# Mutations in a minibinder against a NUDIX hydrolase

The target is a NUDIX hydrolase from Candidatus Moranbacteria. The site spans helices, strands and loops, and mixes hydrophobic patches with charged side chains, several of them arginines.

Target sequence: MVIWLEDNFGVHCQNPREGLMAVKVACILIEKEGRILLVKDGDFWSLPGGKIEKGESEIACMKREVAEEICEEVISVTRRLPGLFRGISPTRRKNIEVAVFVGDIAGSGLSQEGEHESCWFAWDNVFSQNLSVITENILKFYLRIKKGE

Starting binder sequence: SLALEYKLAIEQAEGQFAKMKAYYEAVSPKLSPEERKEFDEDFAKAKKHYEKHLADLKYYYDFYAKQ

Here is the predicted structure of the unmutated complex.
């Protein structure tokens, strides 16, 4: 029996325990000239990143995932956003707990050889895209702290 | 300011836990005894993780609020 639950905490989980447990994820927010780099995962746009593997630091994970997903090298990490971001990954159908870094890559971010399609979205367009709830929340939080300077 | 950023992070963490707790309360009574035992243990672990995370955020909030 599939148990239908509230959004963000198990509405899409395959079993009840996955609504409480969270897969640990690390990702990076890359902003250039008012545009944010996102990657396509299934039908959703998300920040580049993925599951932290056993023994792997958050930064090592994030760098590995960027290399795998878009064939790019992270050249700087300027900060980690405070806190952790939880939500349902619609493609994993599991709760995830996401550490978010802010940084830059060496190239264009648009390699066709990566595992995922990528695209730069301007801030006035990004929220009209099919974002996961957690990606939307991360981007809104980032805008809030940018306005606080 | 960093203090304000950590205040926002605290508010977000509290909201996320409230949703998780509501989910737990809605689902736990519907489970078989064996399933419920594992589910209750998972919630206890998730709650402990949240409490540590919140304590860390409050520590940094207090630190930066005194700068």
């Amino acid at each position: 029996m599939v148990i239908w639950l509230e959004d963000n905490f198990g509405v899409h989980c395959q079993n009840p325990r996955e609504g409480l447990m969270a897969v640990k994820v690390a990702c990076i927010l890359i902003e250039k000239e008012g545009r944010i780099l996102l990657v396509k995962d299934g039908d959703f746009w998300s920040l580049p990143g993925g599951k932290i593997e056993k023994g792997e630091s958050e930064i090592a994970c994030m760098k590995r995932e960027v290399a795998e997903e878009i064939c790019e090298e992270v050249i700087s990490v300027t900060r980690r956003l405070p806190g952790l971001f939880r939500g349902i990954s619609p493609t994993r159908r599991k709760n995830i707990e996401v550490a978010v870094f802010v940084g830059d890559i060496a190239g264009s971010g648009l390699s066709q050889e990566g595992e995922h399609e990528s695209c730069w979205f301007a801030w006035d367009n990004v929220f009209s895209q099919n974002l996961s709830v957690i990606t939307e929340n991360i981007l809104k939080f980032y805008l809030r702290i940018k306005k606080g300077e | 300011s960093l203090a304000l950023e950590y205040k926002l992070a605290i508010e977000q963490a509290e909201g996320q836990f409230a949703k998780m707790k509501a989910y737990y309360e809605a689902v736990s009574p519907k489970l078989s005894p064996e399933e419920r035992k594992e589910f209750d243990e998972d919630f206890a672990k998730a709650k402990k993780h949240y409490e540590k995370h919140l304590a860390d955020l409050k520590y940094y909030y207090d630190f930066y609020a005194k700068q």

The 67-residue binder meets this site with two helices. Helix 1 runs from target R79, P82 and F141 past F85 and R86 toward F9 and P16. Helix 2 returns across target R17 and L20 toward E97 and L84. All structures and binding outcomes here come from computation rather than measurement. Each round mutates the best design so far, called the parent.

Round 1. Y24W replaces a helix 1 tyrosine resting on target L20, and E38W replaces a helix 2 glutamate salt-bridged to target R17. The double mutant is a weaker predicted hit than the parent and is dropped. Each tryptophan only grazes the old partner, and binder Y23 loses its hydrogen bond to the target P16 backbone. The lost polar interactions may explain the decline, though neither mutation is isolated.

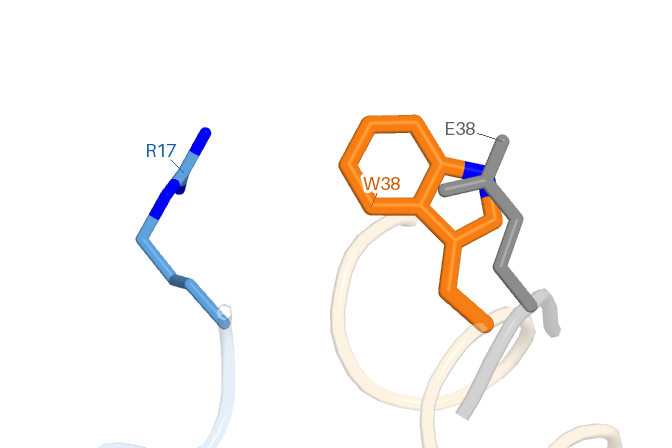
E38W beside target R17, with the old side chain gray, the new one orange and the target blue. Only one of the repeated predictions is pictured each time, with dashes for its possible hydrogen bonds; the text counts only contacts that most of the models share.

Round 2. F39L shrinks a helix 2 side chain lying against target P16, R17 and L20. The prediction is that it renders the binder far less potent at binding, and the parent stays. The variant has no reliable pose. Leucine probably cannot fill the space that the aromatic ring covers.

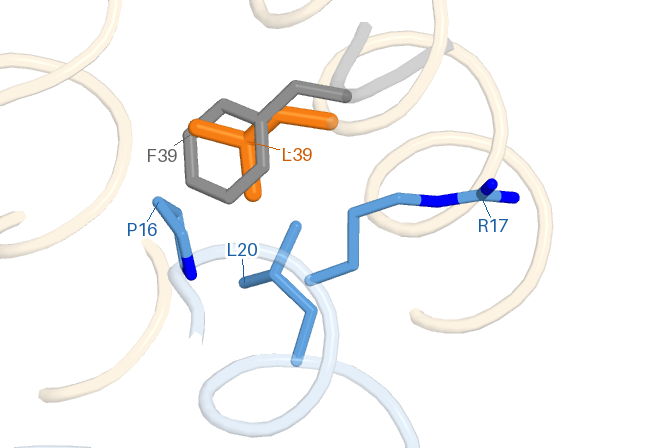
F39L overlaid on the parent's pose, with target P16, R17 and L20.

Round 3. M20D puts an acid in helix 1 where methionine touches target F9 and L20. This variant is computed to be a stronger binder and becomes the parent. D20 forms a salt bridge with target R86, while binder Q16 gains hydrogen bonds to the target L84 and R86 backbones and contact with target F85. These gains appear to outweigh the hydrophobic packing given up.

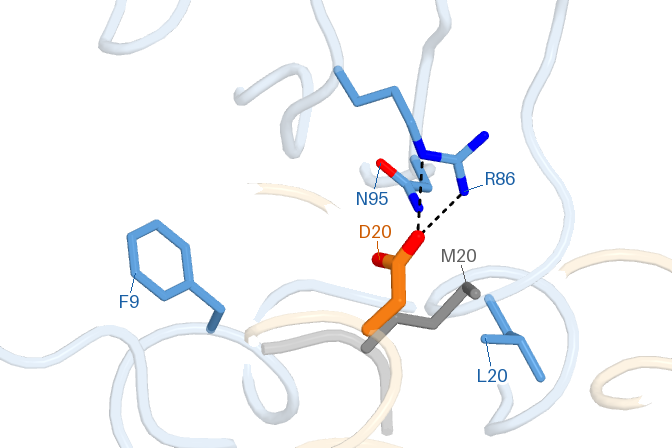
M20D with target F9, L20, R86 and N95.

Round 4. D20N neutralizes the aspartate paired with target R86. With it applied, predicted binding is reduced, so D20 is kept. The asparagine only brushes target G19, L20 and R86, and binder Q16 loses contact with target F85. Since the two side chains are nearly the same size, the charge is probably what matters.

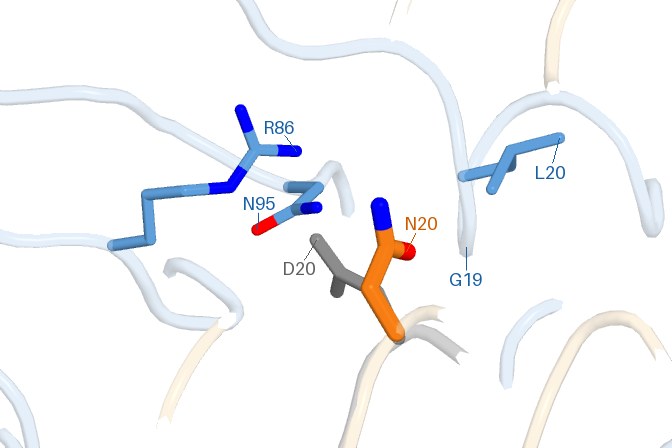
D20N with target G19, L20, R86 and N95.

Round 5. D42E lengthens a helix 2 acid that pairs with target R17 and touches target M21. Once it is made, the binder is expected to grip more loosely, and the parent stands. E42 keeps the salt bridge and adds packing, including against target L20, but binder A9 and Q16 lose contacts. The extra methylene may shift how helix 1 sits on the target.

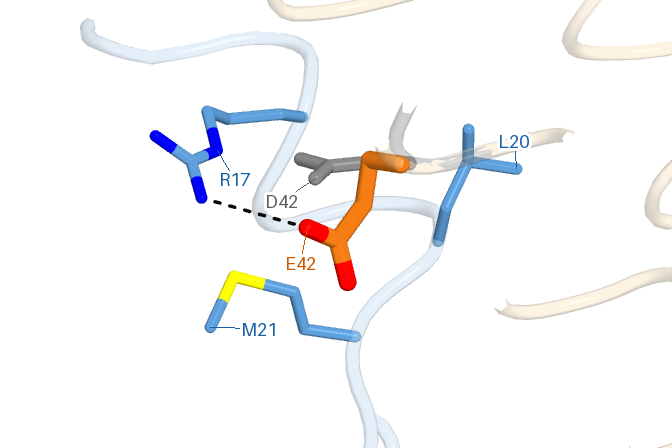
D42E with target R17, L20 and M21.

Round 6. K19F replaces a helix 1 lysine now lying against target W4, and A46V enlarges a helix 2 alanine with no consistent target contact. The modelled interface is more stable, and both mutations are carried forward. F19 stays on target W4, V46 reaches target L20, and binder Y23 gains contact with target F9. Added hydrophobic burial is a likely cause, but this round cannot divide the credit.

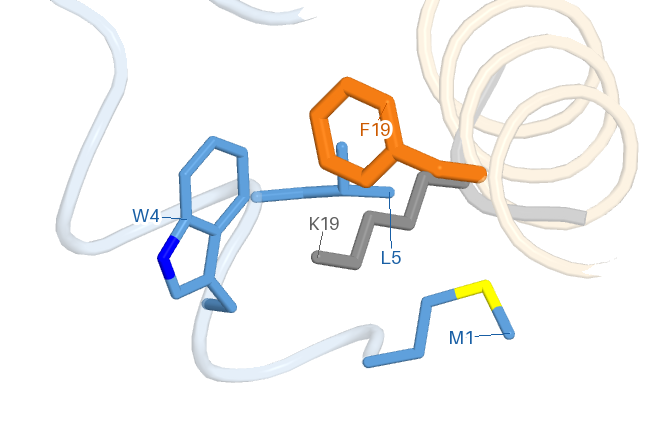
K19F with target M1, W4 and L5.

Round 7. L57I alters a helix 2 leucine that skims target G83. The result is a far weaker predicted hit and is discarded. I57 sits more fully on target G83, and binder H53 and Y61 gain contacts, but binder Y6 loses target P82 and binder A9 loses target F141. Branching nearer the backbone may disturb the helix pair, although the contacts do not clearly explain so large a drop.

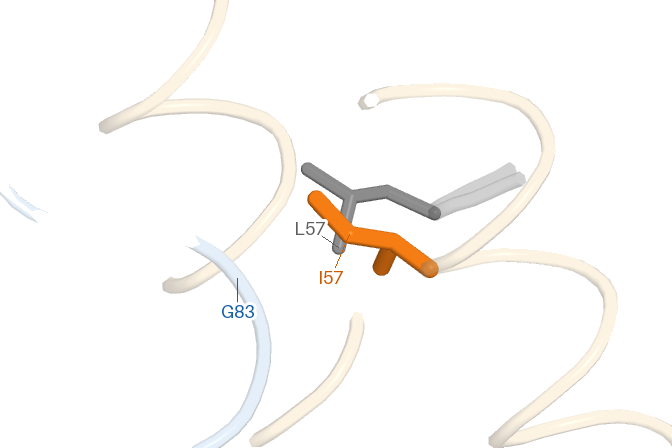
L57I beside target G83.

Round 8. Q16N shortens the glutamine hydrogen-bonded to the target L84 and R86 backbones, and F19L replaces the ring on target W4. Together they are predicted to make the binder far less potent at binding, and neither is kept. N16 touches target R86 but makes neither hydrogen bond, while L19 hardly reaches target F9. The shorter amide plausibly falls short of the backbone, though its effect is not isolated.

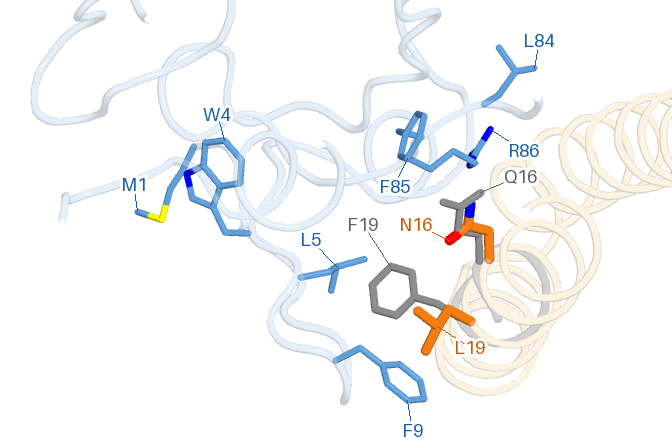
Q16N and F19L with target W4, F9, L84, F85 and R86.

Round 9. F19W enlarges the ring that contacts target W4. The variant is about the same as the parent in computed binding, so F19 stays. W19 lies against target F9, V11 and I88 instead, apparently exchanging one hydrophobic patch for another of similar value.

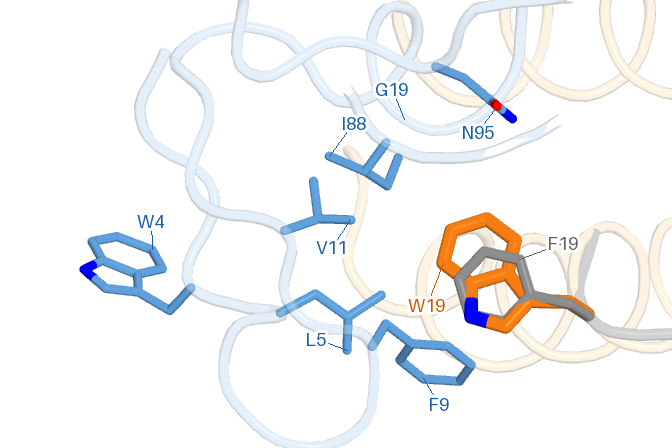
F19W with target W4, F9, V11 and I88.

Round 10. A9L, D42W, F43Y and H49K are made together. In the parent, A9 touches target P82 and F141, D42 pairs with target R17, F43 rests on target L20, and H49 hydrogen-bonds to target E97. With all four applied, predicted binding is greatly reduced, and the set is dropped. No dependable pose emerges. Crowding by larger side chains and removal of the acid are both possible causes.

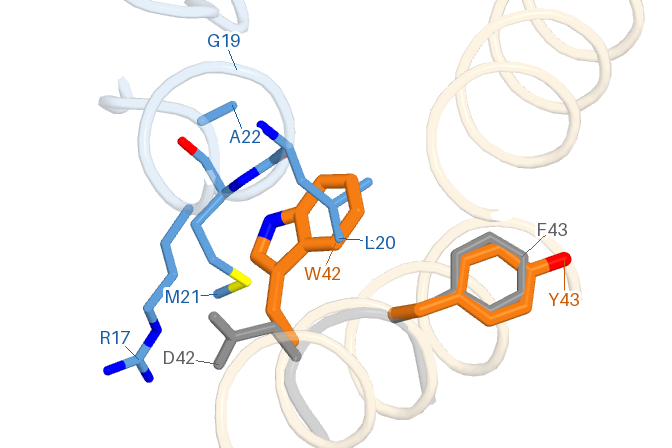
D42W and F43Y overlaid on the parent's pose, with target R17, L20 and M21.

Round 11. E5W replaces a helix 1 glutamate that pairs with target R79 and touches target I145. Once it is made, the binder is expected to hold the target far more loosely, so E5 remains. The variant cannot be placed with confidence. Tryptophan cannot form the salt bridge and may also be too bulky here.

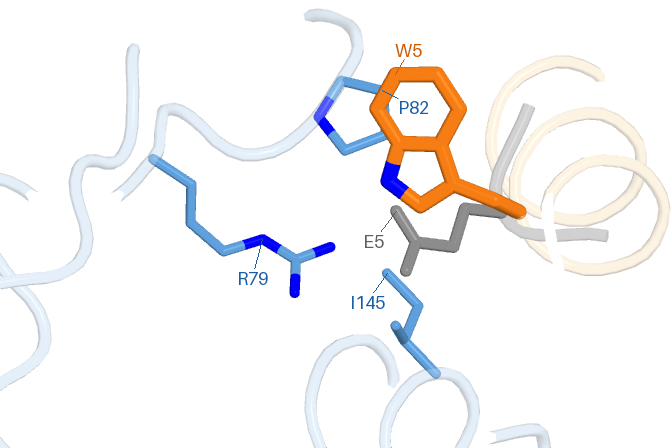
E5W with target R79, P82 and I145.

Round 12. D20N is combined with Y23Q. In the parent, D20 bonds to target R86 and N95, while Y23 contacts target F9, V11, G19 and L20 and hydrogen-bonds to the target P16 backbone. The modelled interface is much less stable, and the parent is retained. N20 loses both bonds, Q23 touches only target L5, and binder Q16 loses contacts. The drop exceeds that of D20N alone in an earlier parent, suggesting that the tyrosine also matters.

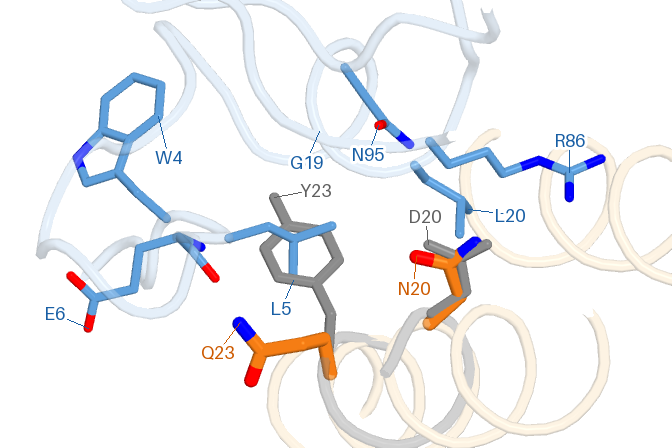
Y23Q and D20N with target L5, G19, L20, R86 and N95.

Round 13. H49E replaces the helix 2 histidine hydrogen-bonded to target E97. This binder is a weaker predicted hit and is not kept. E49 leaves target E97 for a salt bridge with target K24. Repulsion between the acids may redirect it, and the new pairing seems not to repay the loss.

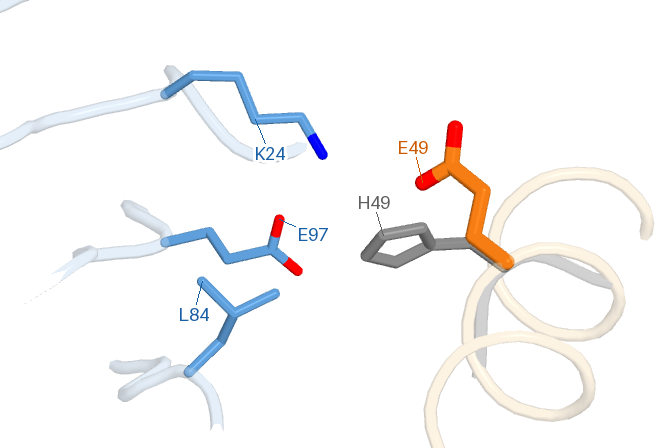
H49E with target K24, L84 and E97.

Round 14. F19W, D20E, E38W and F39L alter residues that contact, respectively, target W4, R86, R17 and the patch of P16, R17 and L20. The set is computed to leave the binder far less potent at binding and is rejected. E20 keeps its salt bridge and W19 moves to target L5, but W38 cannot pair with target R17, and L39 retains only target L20. F39L is a likely contributor given round 2, though the others may add to the loss.

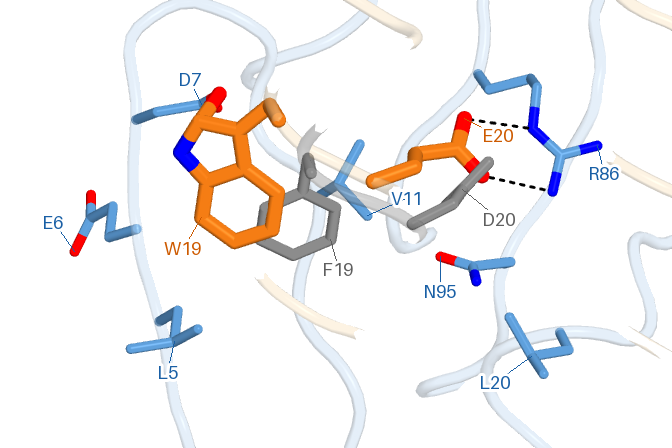
F19W and D20E with target L5, V11, L20, R86 and N95.

Round 15. S1L changes the binder's first residue, whose backbone hydrogen-bonds to that of target G148. The variant is predicted to be a weaker binder, so S1 stays. L1 makes no lasting target contact. Because the lost bond joins two backbones, the side chain probably acts indirectly, through the position of the chain end.

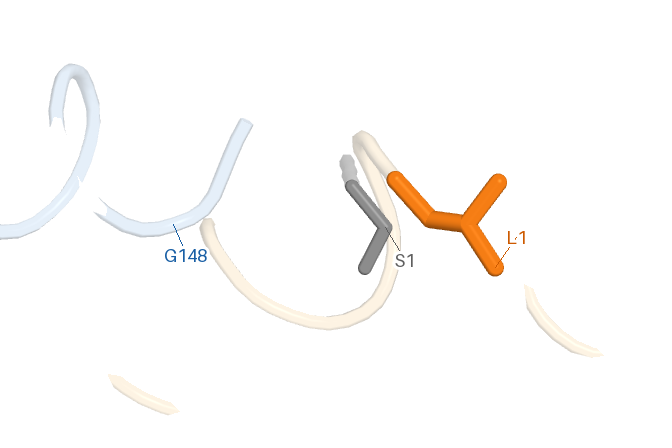
S1L beside target G148.

Round 16. E5A and E38Q replace the acids paired with target R79 and R17, while F19M and Y23I replace the rings on target W4 and around target L20. With these applied, computed binding is sharply reduced, and none is carried forward. A5 and Q38 still touch the target without salt bridges, and M19 and I23 contact only target F9. Losing the charge pairs and the tyrosine's hydrogen bond could account for this, but the effects cannot be separated.

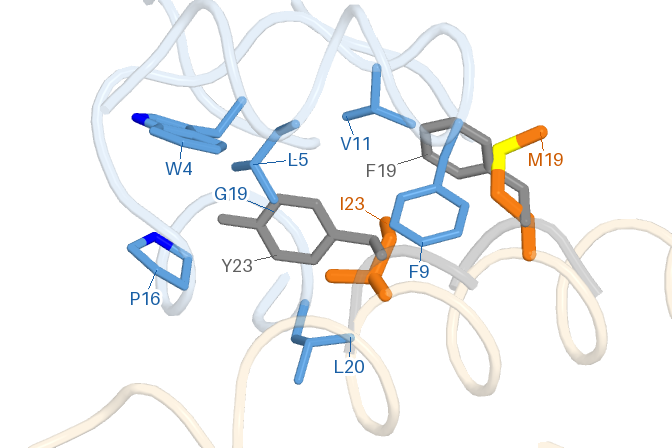
Y23I and F19M with target W4, F9, P16, G19 and L20.

Round 17. F19W, at the contact with target W4, is paired with L31V, at a loop residue that lightly brushes target P16. The binder is expected to grip about as tightly as the parent, which stays. W19 again meets target F9, V11 and I88, and V31 settles against target P16. As F19W alone changes little, valine at position 31 appears tolerated too.

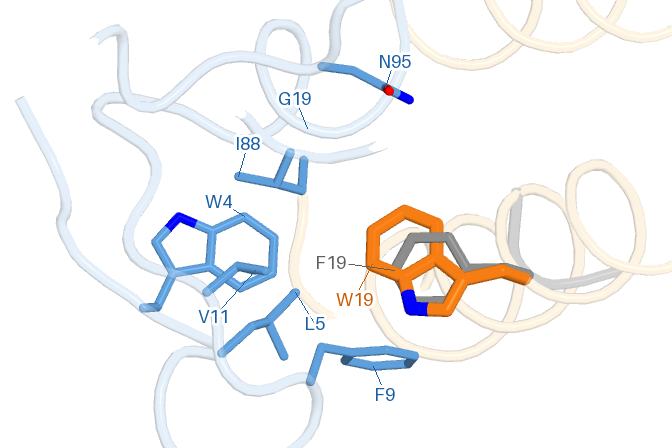
F19W with target W4, L5, F9, V11 and I88.

Round 18. F19V puts a small branched side chain in place of the ring on target W4. The modelled interface is about as stable as before, and the parent is unchanged. V19 touches target F9. Similar results for valine, phenylalanine and tryptophan suggest that this position does not need a ring.

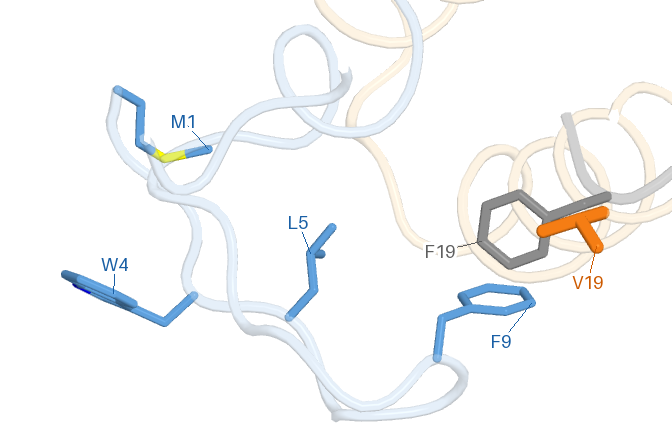
F19V with target M1, W4, L5 and F9.

Round 19. L4F, Q12N and F19V in helix 1 are combined with H53Q in helix 2. In the parent, L4 grazes target G148, Q12 touches target F85 and bonds to the target L84 backbone, F19 meets target W4, and H53 covers target G83 and L84. This binder is a stronger predicted hit, and all four mutations are kept. F4 lies against target G148 and E149, N12 retains only target F85, Q53 retains only target L84, and V19 has no persistent contact. The added packing by F4 is one possible cause, but only F19V has been tried alone.

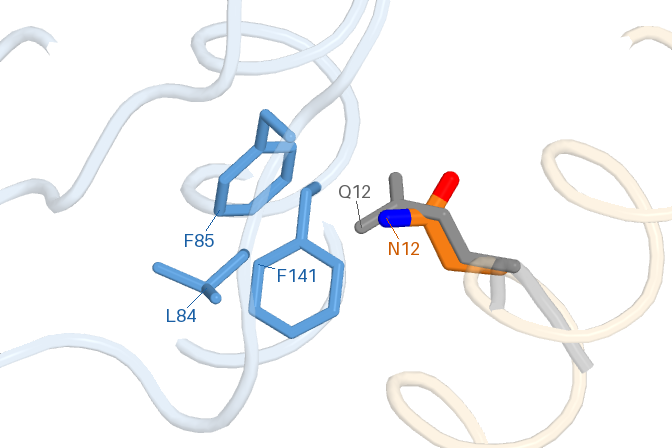
Q12N with target L84, F85 and F141.

The round 19 design is the best overall, with a confidently modelled interface and far better predicted binding than the start. It carries L4F, Q12N, K19V, M20D, A46V and H53Q.

Final binder sequence: SLAFEYKLAIENAEGQFAVDKAYYEAVSPKLSPEERKEFDEDFAKVKKHYEKQLADLKYYYDFYAKQ

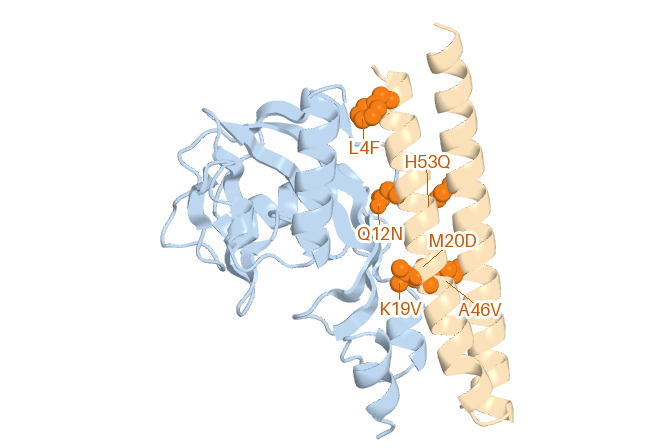
The final complex, with the target pale blue, the binder pale orange and side chains that differ from the start as orange spheres.

The predictions favor a binder that meets the target's arginines with acids: E5 for target R79, D20 for target R86, and E38 and D42 for target R17. The evidence is clearest at binder position 20, where aspartate outperforms methionine and asparagine. Length also counts, with aspartate preferred over glutamate at position 42. The favored designs keep Q16 within hydrogen-bonding reach of the target L84 and R86 backbones, and H49 opposite target E97.

Around target P16 and L20, the predictions favor aromatic residues at binder positions 39 and probably 23, accompanied by F43 and V46. Near target P82 and F141, they favor preserving the packing of binder Y6 and A9. Binder F4 may add useful contact with the target's C-terminus, while position 19 accepts hydrophobic side chains of quite different sizes.

The predictions disfavor tryptophan at binder position 5, leucine at 1 or 39, glutamate at 49 and isoleucine at 57. They also caution against judging a mutation by its local gains, since added packing or a new salt bridge can come at the expense of established contacts.